Shaping a nanobody against a DUF1273 domain-containing protein

The surface covered by this nanobody lay on a DUF1273 domain-containing protein from an unclassified Pseudoflavonifractor. It combined a helical stretch bearing leucine, phenylalanine and glutamate, a strand of alternating acidic and hydrophobic residues, and a loop proline.

The target sequence was: MSDFSSVESKVEQLISTLLTHHQHVDFLVGRNGDFDLLVTAAIKRWQSQTHSDACSLIWMLPYPTAELQTHLFDFEAYYDDIEVCQTAAQAHPKQAFQIRNREMVERSNLVVFYVAHSHGGAYQTLCYARKRGKALVNLAFPE

The starting nanobody, a VHH of 113 residues, was: QVQLQESGGGLVQAGGSLRLSCAASGNVSVRGIVGWYRQAPGKEREFVAAILRKGDGVYADSVKGRFTISRDNAKNTVYLQMNSLKPEDTAVYYCASGGYGYWGQGTQVTVSS

A model of the two together, with the target as the first chain:
């Protein structure tokens, strides 16, 4: 992700727009790349600044990770909830992240991406969301 | 003053079972994340299992399939059911409640061959 500040501004505006138009928003996030962490930090900043419980920051994992086990209570303090995708947890580790990503798509009303290239796991998830007819936004493009 | 109290430890033969309890009292609740850890002599304390807010269990690889964590909110207690015990499971077992820094006093589990 080559333009952190521009993407950060787009994410902050998207969060503000969603929370203006909805009484409550659940944000399902991963911890699998720079975009995930950028979005998560933006949501945390919004929660801190507003002192509002109008949104929930939910980390969805494909399986219990060493990171979770090592920092369990730090993550409890940081996220509003932590969930394990059970179907992904029962699958082979190499397939688990795509299964988790598909479950996040299925569960969501809106899916937000940063996909600049037509390859990779995030691109595959975007293609899945399109095939499923989900509302989506790709922040790698102006519109 | 504020207490997490482990119980249910003891001596058991390999292949046997034990059920540990972590009872919270005072202002301490088990409705959040509660973890079980263990420490064998001369070793670092290690993660065993945790129960998440929604009830999902998280397990270390060494105990997965043999141990089951559960919660009874009415009794303010978390349980660790330990089956197919091995001598390597011998340790003092501690429960911890996240966010608040609460730890129990520990309960000894000894698995004899």
């Amino acid at each position: 992700m080559s333009d952190f500040s521009s993407v950060e501004s787009k994410v902050e505006q998207l969060i503000s727009t969603l929370l203006t138009h909805h009484q409550h928003v659940d944000f399902l996030v991963g911890r699998n790349g720079d975009f995930d962490l950028l979005v998560t930090a933006a949501i945390k900043r919004w929660q801190s600044q507003t002192h509002s419980d109008a949104c929930s920051l939910i980390w969805m994992l494909p399986y219990p990770t060493a990171e979770l086990q090592t920092h369990l209570f730090d993550f409890e303090a940081y996220y509003d909830d932590i969930e394990v995708c059970q179907t992904a947890a029962q699958a082979h580790p190499k397939q688990a992240f795509q299964i988790r990503n598909r479950e996040m798509v299925e569960r969501s009303n809106l899916v937000v991406f940063y996909v600049a290239h037509s390859h990779g796991g995030a691109y595959q998830t975007l293609c899945y969301a399109r095939k499923r007819g989900k509302a989506l936004v790709n922040l790698a493009f102006p519109e | 003053q504020v207490q997490l109290q482990e119980s249910g430890g003891g001596l058991v033969q390999a292949g046997g079972s034990l059920r540990l309890s972590c009872a919270a009292s005072g202002n301490v609740s088990v409705r959040g994340i509660v973890g079980w850890y263990r420490q064998a002599p001369g070793k670092e304390r290690e993660f065993v299992a945790a129960i998440l807010r929604k009830g999902d269990g998280v397990y270390a690889d060494s105990v997965k399939g043999r141990f089951t964590i559960s919660r009874d909110n009415a009794k303010n207690t978390v349980y660790l059911q330990m089956n197919s015990l091995k001598p390597e499971d011998t340790a003092v077992y501690y429960c911890a409640s996240g966010g608040y820094g609460y730890w129990g006093q520990g309960t000894q589990v000894t698995v004899s061959s």

All structures and binding effects described here were predicted by computation, not measured. Residues are numbered sequentially along each chain, without an antibody numbering scheme.

At the start, the binder's Ile33 in CDR1, Tyr37 in the framework and Ala96 in CDR3 gathered around target Phe73, while its Phe47 and the backbone of its Tyr59 met target Gln69. In CDR2, Arg53 and Lys54 formed salt bridges with target Glu76 and Asp81, respectively. Each variant added one mutation to the baseline, meaning the best design so far.

The first mutation, G99M, replaced a CDR3 glycine that grazed target Phe73 and Glu76. When introduced into this binder, it improved predicted binding. Met99 made only a faint contact with Glu76, so the contacts did not explain the gain. This variant became the baseline.

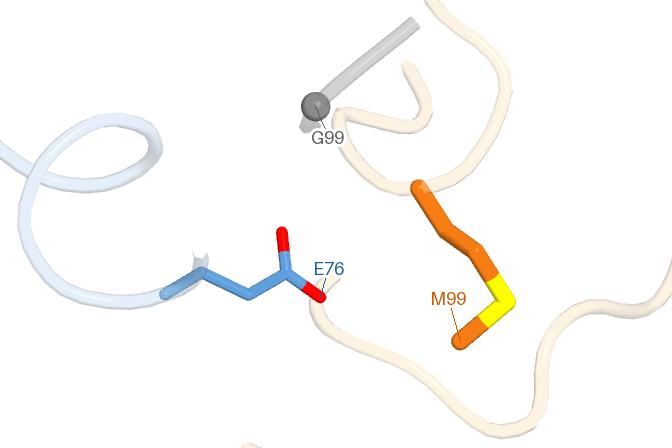
G99M near target Glu76, with the old side chain in gray, the new one in orange and the target in blue. These views use one predicted model apiece and draw its polar contacts as dashes; the description keeps to bonds found in a majority of the models.

I33A shortened binder Ile33, which rested against target Leu72, Phe73 and Glu76 and made a backbone hydrogen bond to Glu76. The variant was predicted to be a weaker binder than the baseline. Ala33 still met Glu76 but lost the other contacts and the hydrogen bond, probably because a methyl group could not span the hydrophobic face of the helix. Ile33 was retained.

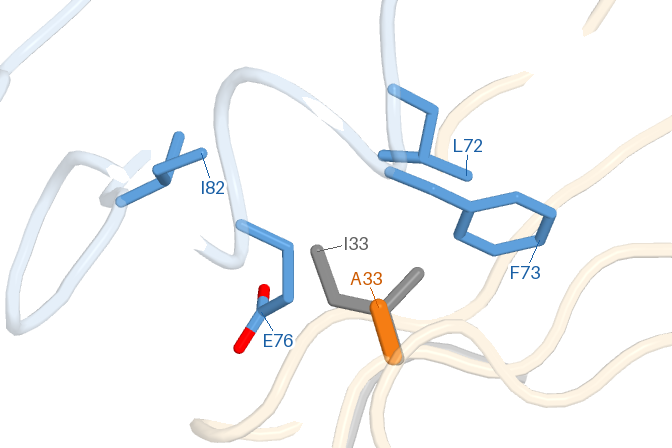
I33A with target Leu72, Phe73, Glu76 and Ile82.

In CDR2, V58W put tryptophan in place of a valine that lay against target Pro64. The mutation was expected to weaken binding greatly. The variant could not be placed on the target with confidence, leaving no new contacts to interpret. The rigid indole may have been too large for the available space, and it was not kept.

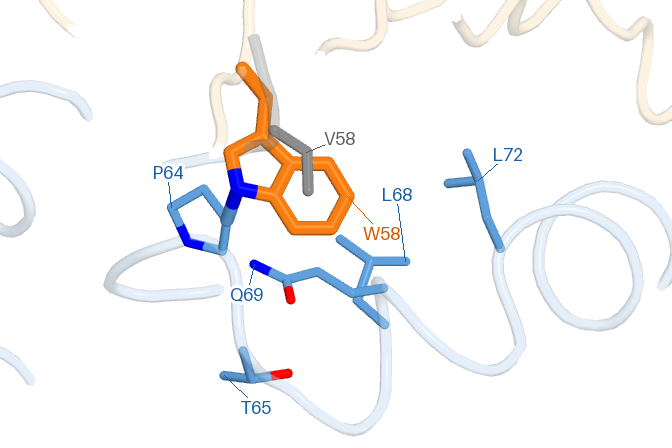
V58W with target Pro64, Thr65, Leu68, Gln69 and Leu72.

A50Q lengthened a CDR2 alanine that lightly touched target Leu72. In this variant, the modelled association with the target was far weaker than in the baseline. No reliable bound arrangement emerged. Glutamine plausibly crowded the site or brought a polar amide against a hydrophobic surface, and the binder kept Ala50.

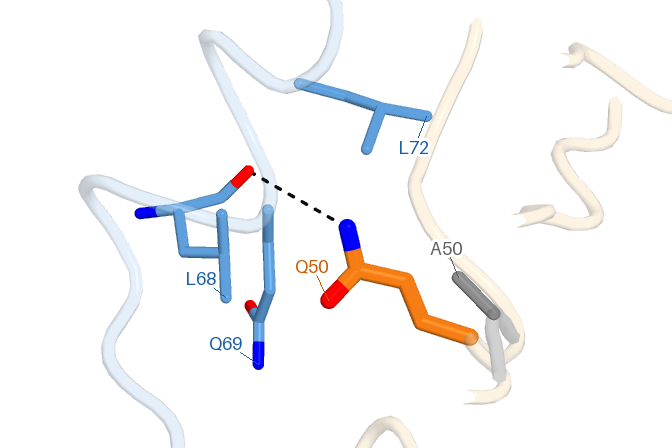
A50Q with target Leu68, Gln69 and Leu72.

G57R added a long, positively charged side chain to a CDR2 glycine that just brushed target Pro64. Relative to the baseline, it made the predicted interaction weaker. Arg57 had the same marginal contact, which left the loss unexplained, although the loop may have depended on the backbone freedom of glycine. The baseline was unchanged.

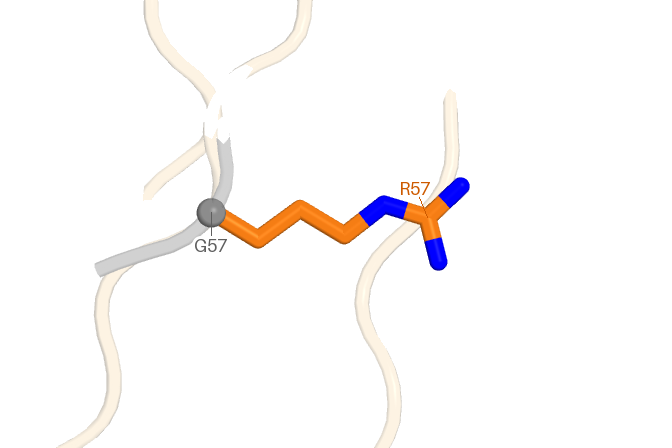
G57R, with no target residue near enough to be drawn.

R53N changed binder Arg53, which in the model of the current baseline leaned against target Asp81. Introducing it impaired computed binding, even though Asn53 formed a hydrogen bond to Asp81. A short, neutral amide was probably a poor substitute for a long, positive side chain beside such an acidic surface. Arg53 stayed.

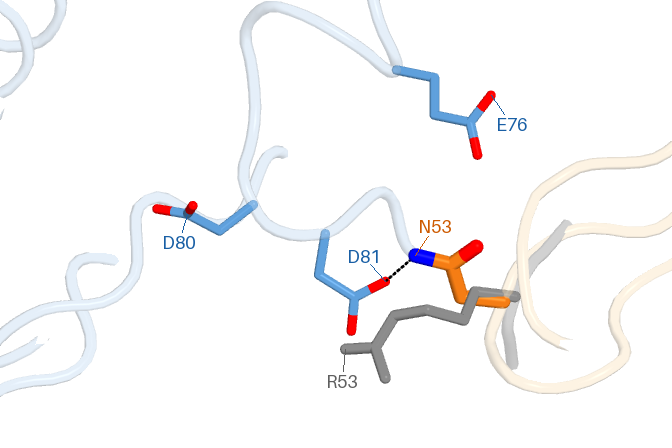
R53N with target Glu76, Asp80 and Asp81.

D56P replaced a CDR2 aspartate that was hydrogen-bonded to target Gln86. The variant was a weaker binder than the baseline in the prediction. Pro56 lay against target Val84 and Gln86 without that hydrogen bond. Elsewhere, binder Met99 gained a backbone hydrogen bond to target Glu76, but binder Lys54 lost its salt bridge to target Asp81. Proline restricts the backbone and may have shifted the loop at a cost greater than these gains. It was set aside.

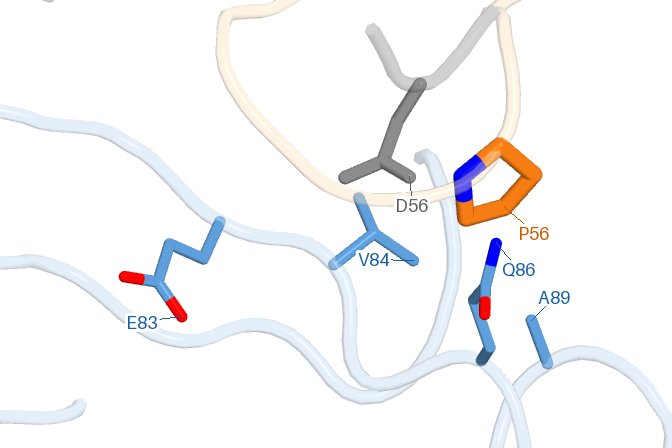
D56P with target Glu83, Val84, Gln86 and Ala89.

L52G removed the CDR2 side chain that sat against target Ile82. This was expected to weaken binding severely, and the model offered no dependable complex. Losing leucine probably left a gap over the hydrophobic part of the strand, while glycine may also have loosened the loop. Leu52 was retained.

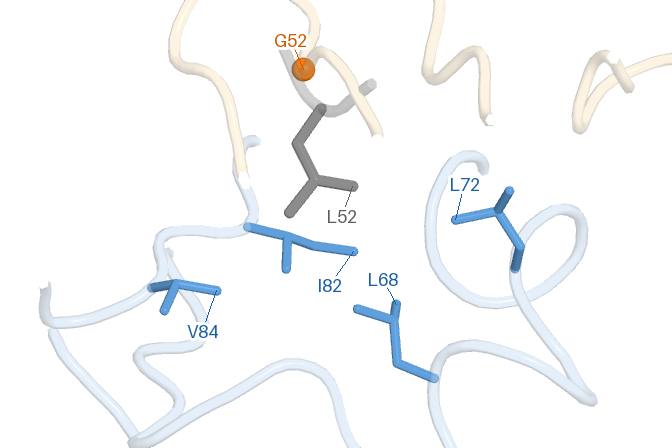
L52G with target Leu68, Leu72, Ile82 and Val84.

V58I added one carbon to binder Val58, the neighbor of target Pro64. In this variant, the predicted hold on the target was stronger than in the baseline. Ile58 preserved the contact with Pro64 and also reached target Leu68. Taken with the tryptophan result, this suggested a hydrophobic space with room for a small extension only. V58I joined G99M in the baseline.

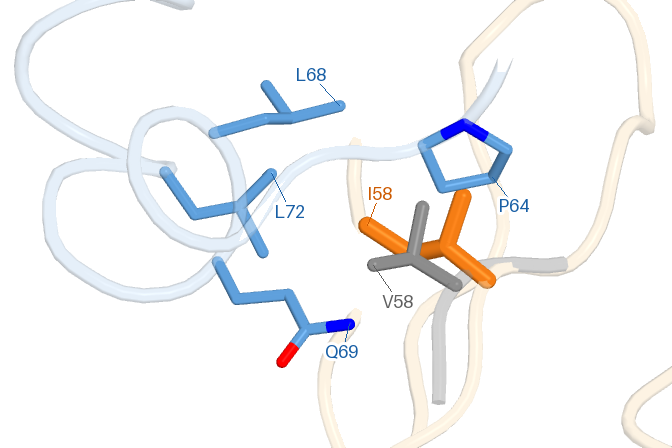
V58I with target Pro64, Leu68, Gln69 and Leu72.

A96M extended the CDR3 alanine that abutted target Phe73. Compared with the new baseline, it made the computed interaction weaker. Met96 still contacted Phe73 but found no further partner, so its extra length may have added only crowding. Ala96 stayed.

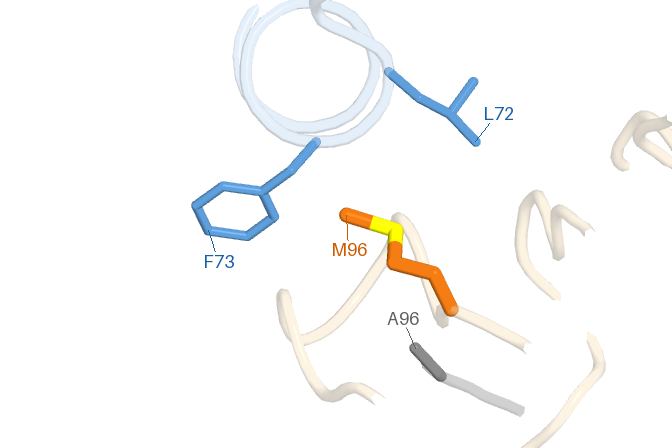
A96M with target Leu72 and Phe73.

G98S placed a small polar side chain on a CDR3 glycine that skimmed target Phe73 and Glu76. Once introduced, it sharply impaired predicted binding. Ser98 pressed against Phe73 and hydrogen-bonded to Glu76, while binder Lys54 lost its salt bridge to target Asp81. The added atoms may have altered the loop or the seating of the nanobody, so that local gains came at a price elsewhere. Gly98 was kept.

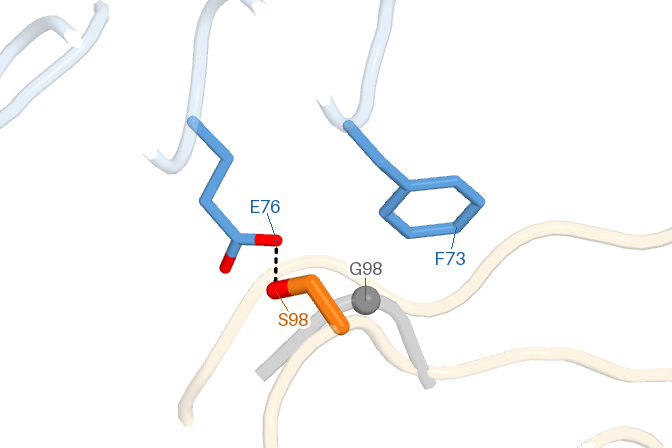
G98S with target Phe73 and Glu76.

I33E put a carboxylate where binder Ile33 covered target Leu72, Phe73 and Glu76. The variant was predicted to bind far more weakly than the baseline, and its position on the target was uncertain. A negative charge would be costly to bury against leucine and phenylalanine, and Glu76 would probably repel it. The mutation was dropped.

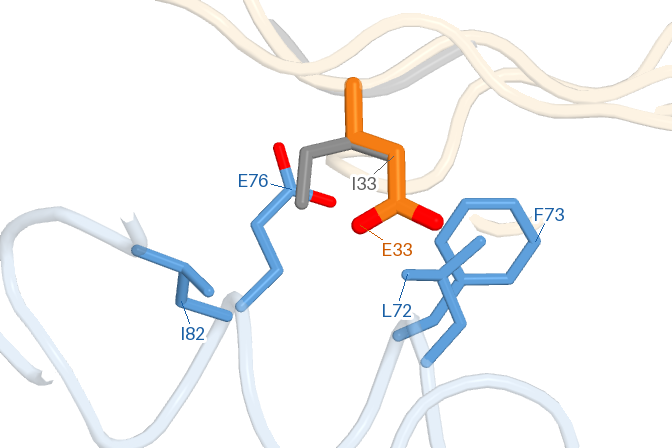
I33E, overlaid on the earlier design's pose, with target Leu72, Phe73, Glu76 and Ile82.

I33V trimmed one carbon from the same isoleucine, at its contact with target Leu72, Phe73 and Glu76. The mutation was expected to weaken binding. Val33 retained those partners and the backbone hydrogen bond to Glu76, so the contacts alone did not account for the loss. Alongside alanine and glutamate, however, valine suggested that the site favored the full hydrophobic volume of isoleucine, which remained in place.

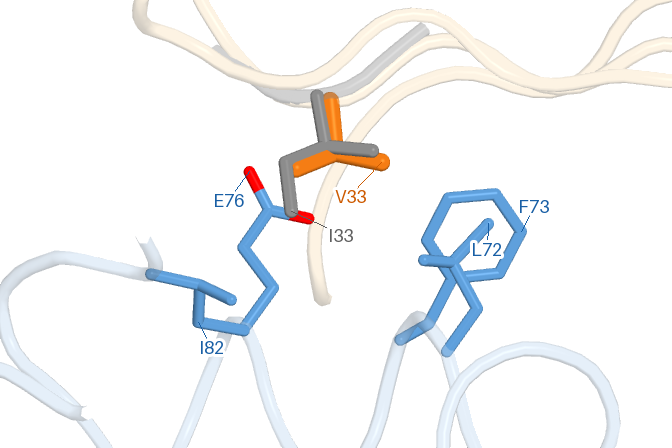
I33V with target Leu72, Phe73, Glu76 and Ile82.

G98T introduced a branched side chain at binder Gly98, which lay at the edge of contact with target Phe73 and Glu76. In this variant, modelled binding was much weaker than in the baseline, and no trustworthy complex was obtained. Since serine had also fared badly, the position probably needed either the small size of glycine or its unusual range of backbone angles. The baseline stood.

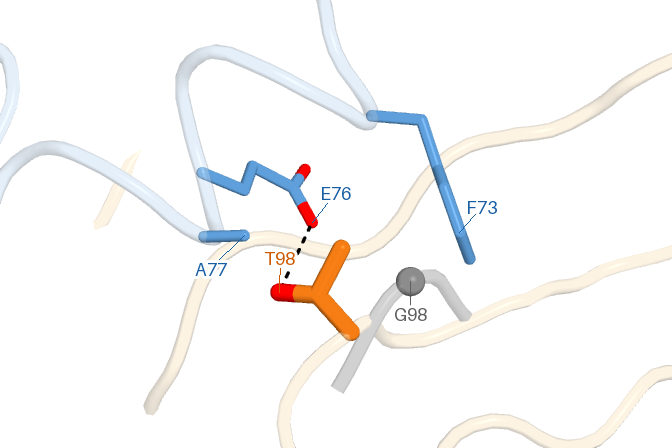
G98T with target Phe73, Glu76 and Ala77.

A96V widened binder Ala96 beside target Phe73. Relative to the baseline, it weakened the predicted interaction. Val96 kept the contact with Phe73, but a salt bridge between binder Arg53 and target Glu76, present in this baseline, disappeared. Both a long and a branched replacement had now done worse, suggesting that alanine already filled the space. It was again retained.

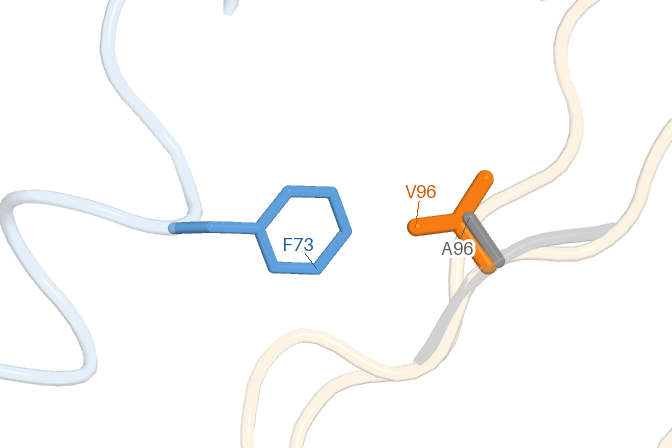
A96V with target Phe73.

G35Y installed an aromatic ring at a CDR1 glycine that only just reached target Phe73. In this binder, it greatly impaired computed binding. The variant had no well-defined placement on the target. Gly35 probably left room for Phe73 to approach, room that tyrosine would have occupied, and the glycine stayed.

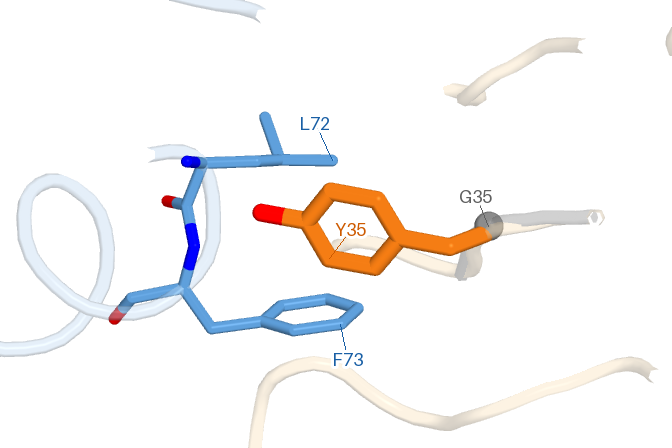
G35Y, overlaid on the earlier design's pose, with target Leu72 and Phe73.

D56Y replaced binder Asp56, which in this baseline hydrogen-bonded to target Gln86 and the backbone of target Val84. The variant was predicted to be a stronger binder than the baseline. Tyr56 exchanged those bonds for packing across target Pro64, Val84 and Gln86. Binder Arg53 gave up its salt bridge to target Glu76 and settled against target Asp81, while binder Lys54 lost its packing against Asp81 but still paired with it by charge. The broad ring probably covered enough surface to repay the lost bonds, without constraining the backbone as proline would. The mutation was carried forward.

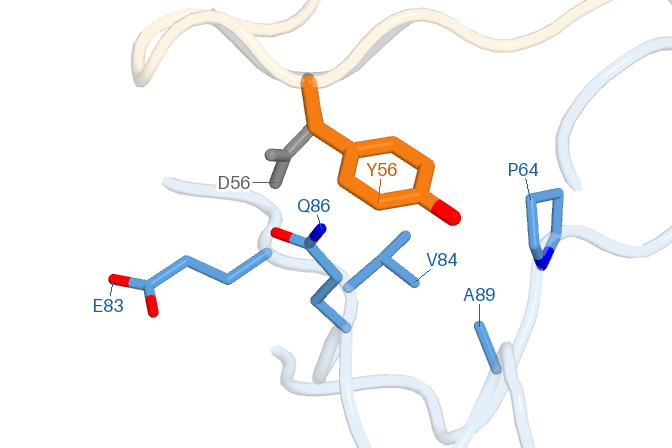
D56Y with target Pro64, Glu83, Val84, Gln86 and Ala89.

The best design overall therefore combined G99M, V58I and D56Y. It was predicted to bind far better than the starting nanobody, and its interface was modelled with confidence.

Its sequence was: QVQLQESGGGLVQAGGSLRLSCAASGNVSVRGIVGWYRQAPGKEREFVAAILRKGYGIYADSVKGRFTISRDNAKNTVYLQMNSLKPEDTAVYYCASGMYGYWGQGTQVTVSS

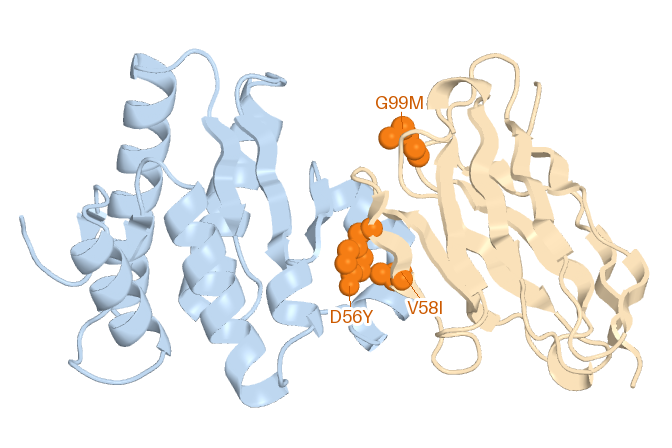
The final complex, with the target in pale blue, the binder in pale orange and the side chains changed by G99M, V58I and D56Y as orange spheres.

Taken together, the predictions favored a binder that fitted closely around target Leu72 and Phe73. Isoleucine was the best residue tried at binder position 33, where smaller or acidic side chains did worse. Binder Gly35, Ala50, Ala96 and Gly98 were best left small, as was Gly57 near target Pro64. The binder's Tyr37, Phe47 and Tyr59 supplied contacts in both the starting and final designs, though they were never varied, and methionine was preferred to glycine at position 99 for no evident structural reason.

Across the rest of the site, the predictions favored hydrophobic packing from CDR2: Leu52 on target Ile82, Ile58 on target Pro64 and Leu68, and the aromatic Tyr56 over target Pro64, Val84 and Gln86. Positive side chains appeared to suit the acidic strand, with binder Arg53 against target Asp81 and binder Lys54 bridging to target Asp81 and Glu83, despite the like charge of target Arg107 nearby. The changes the predictions most strongly disfavored in the binder were added bulk at positions 35, 50 and 98, a negative charge at 33, loss of the side chain at 52, and a residue as large as tryptophan at 58.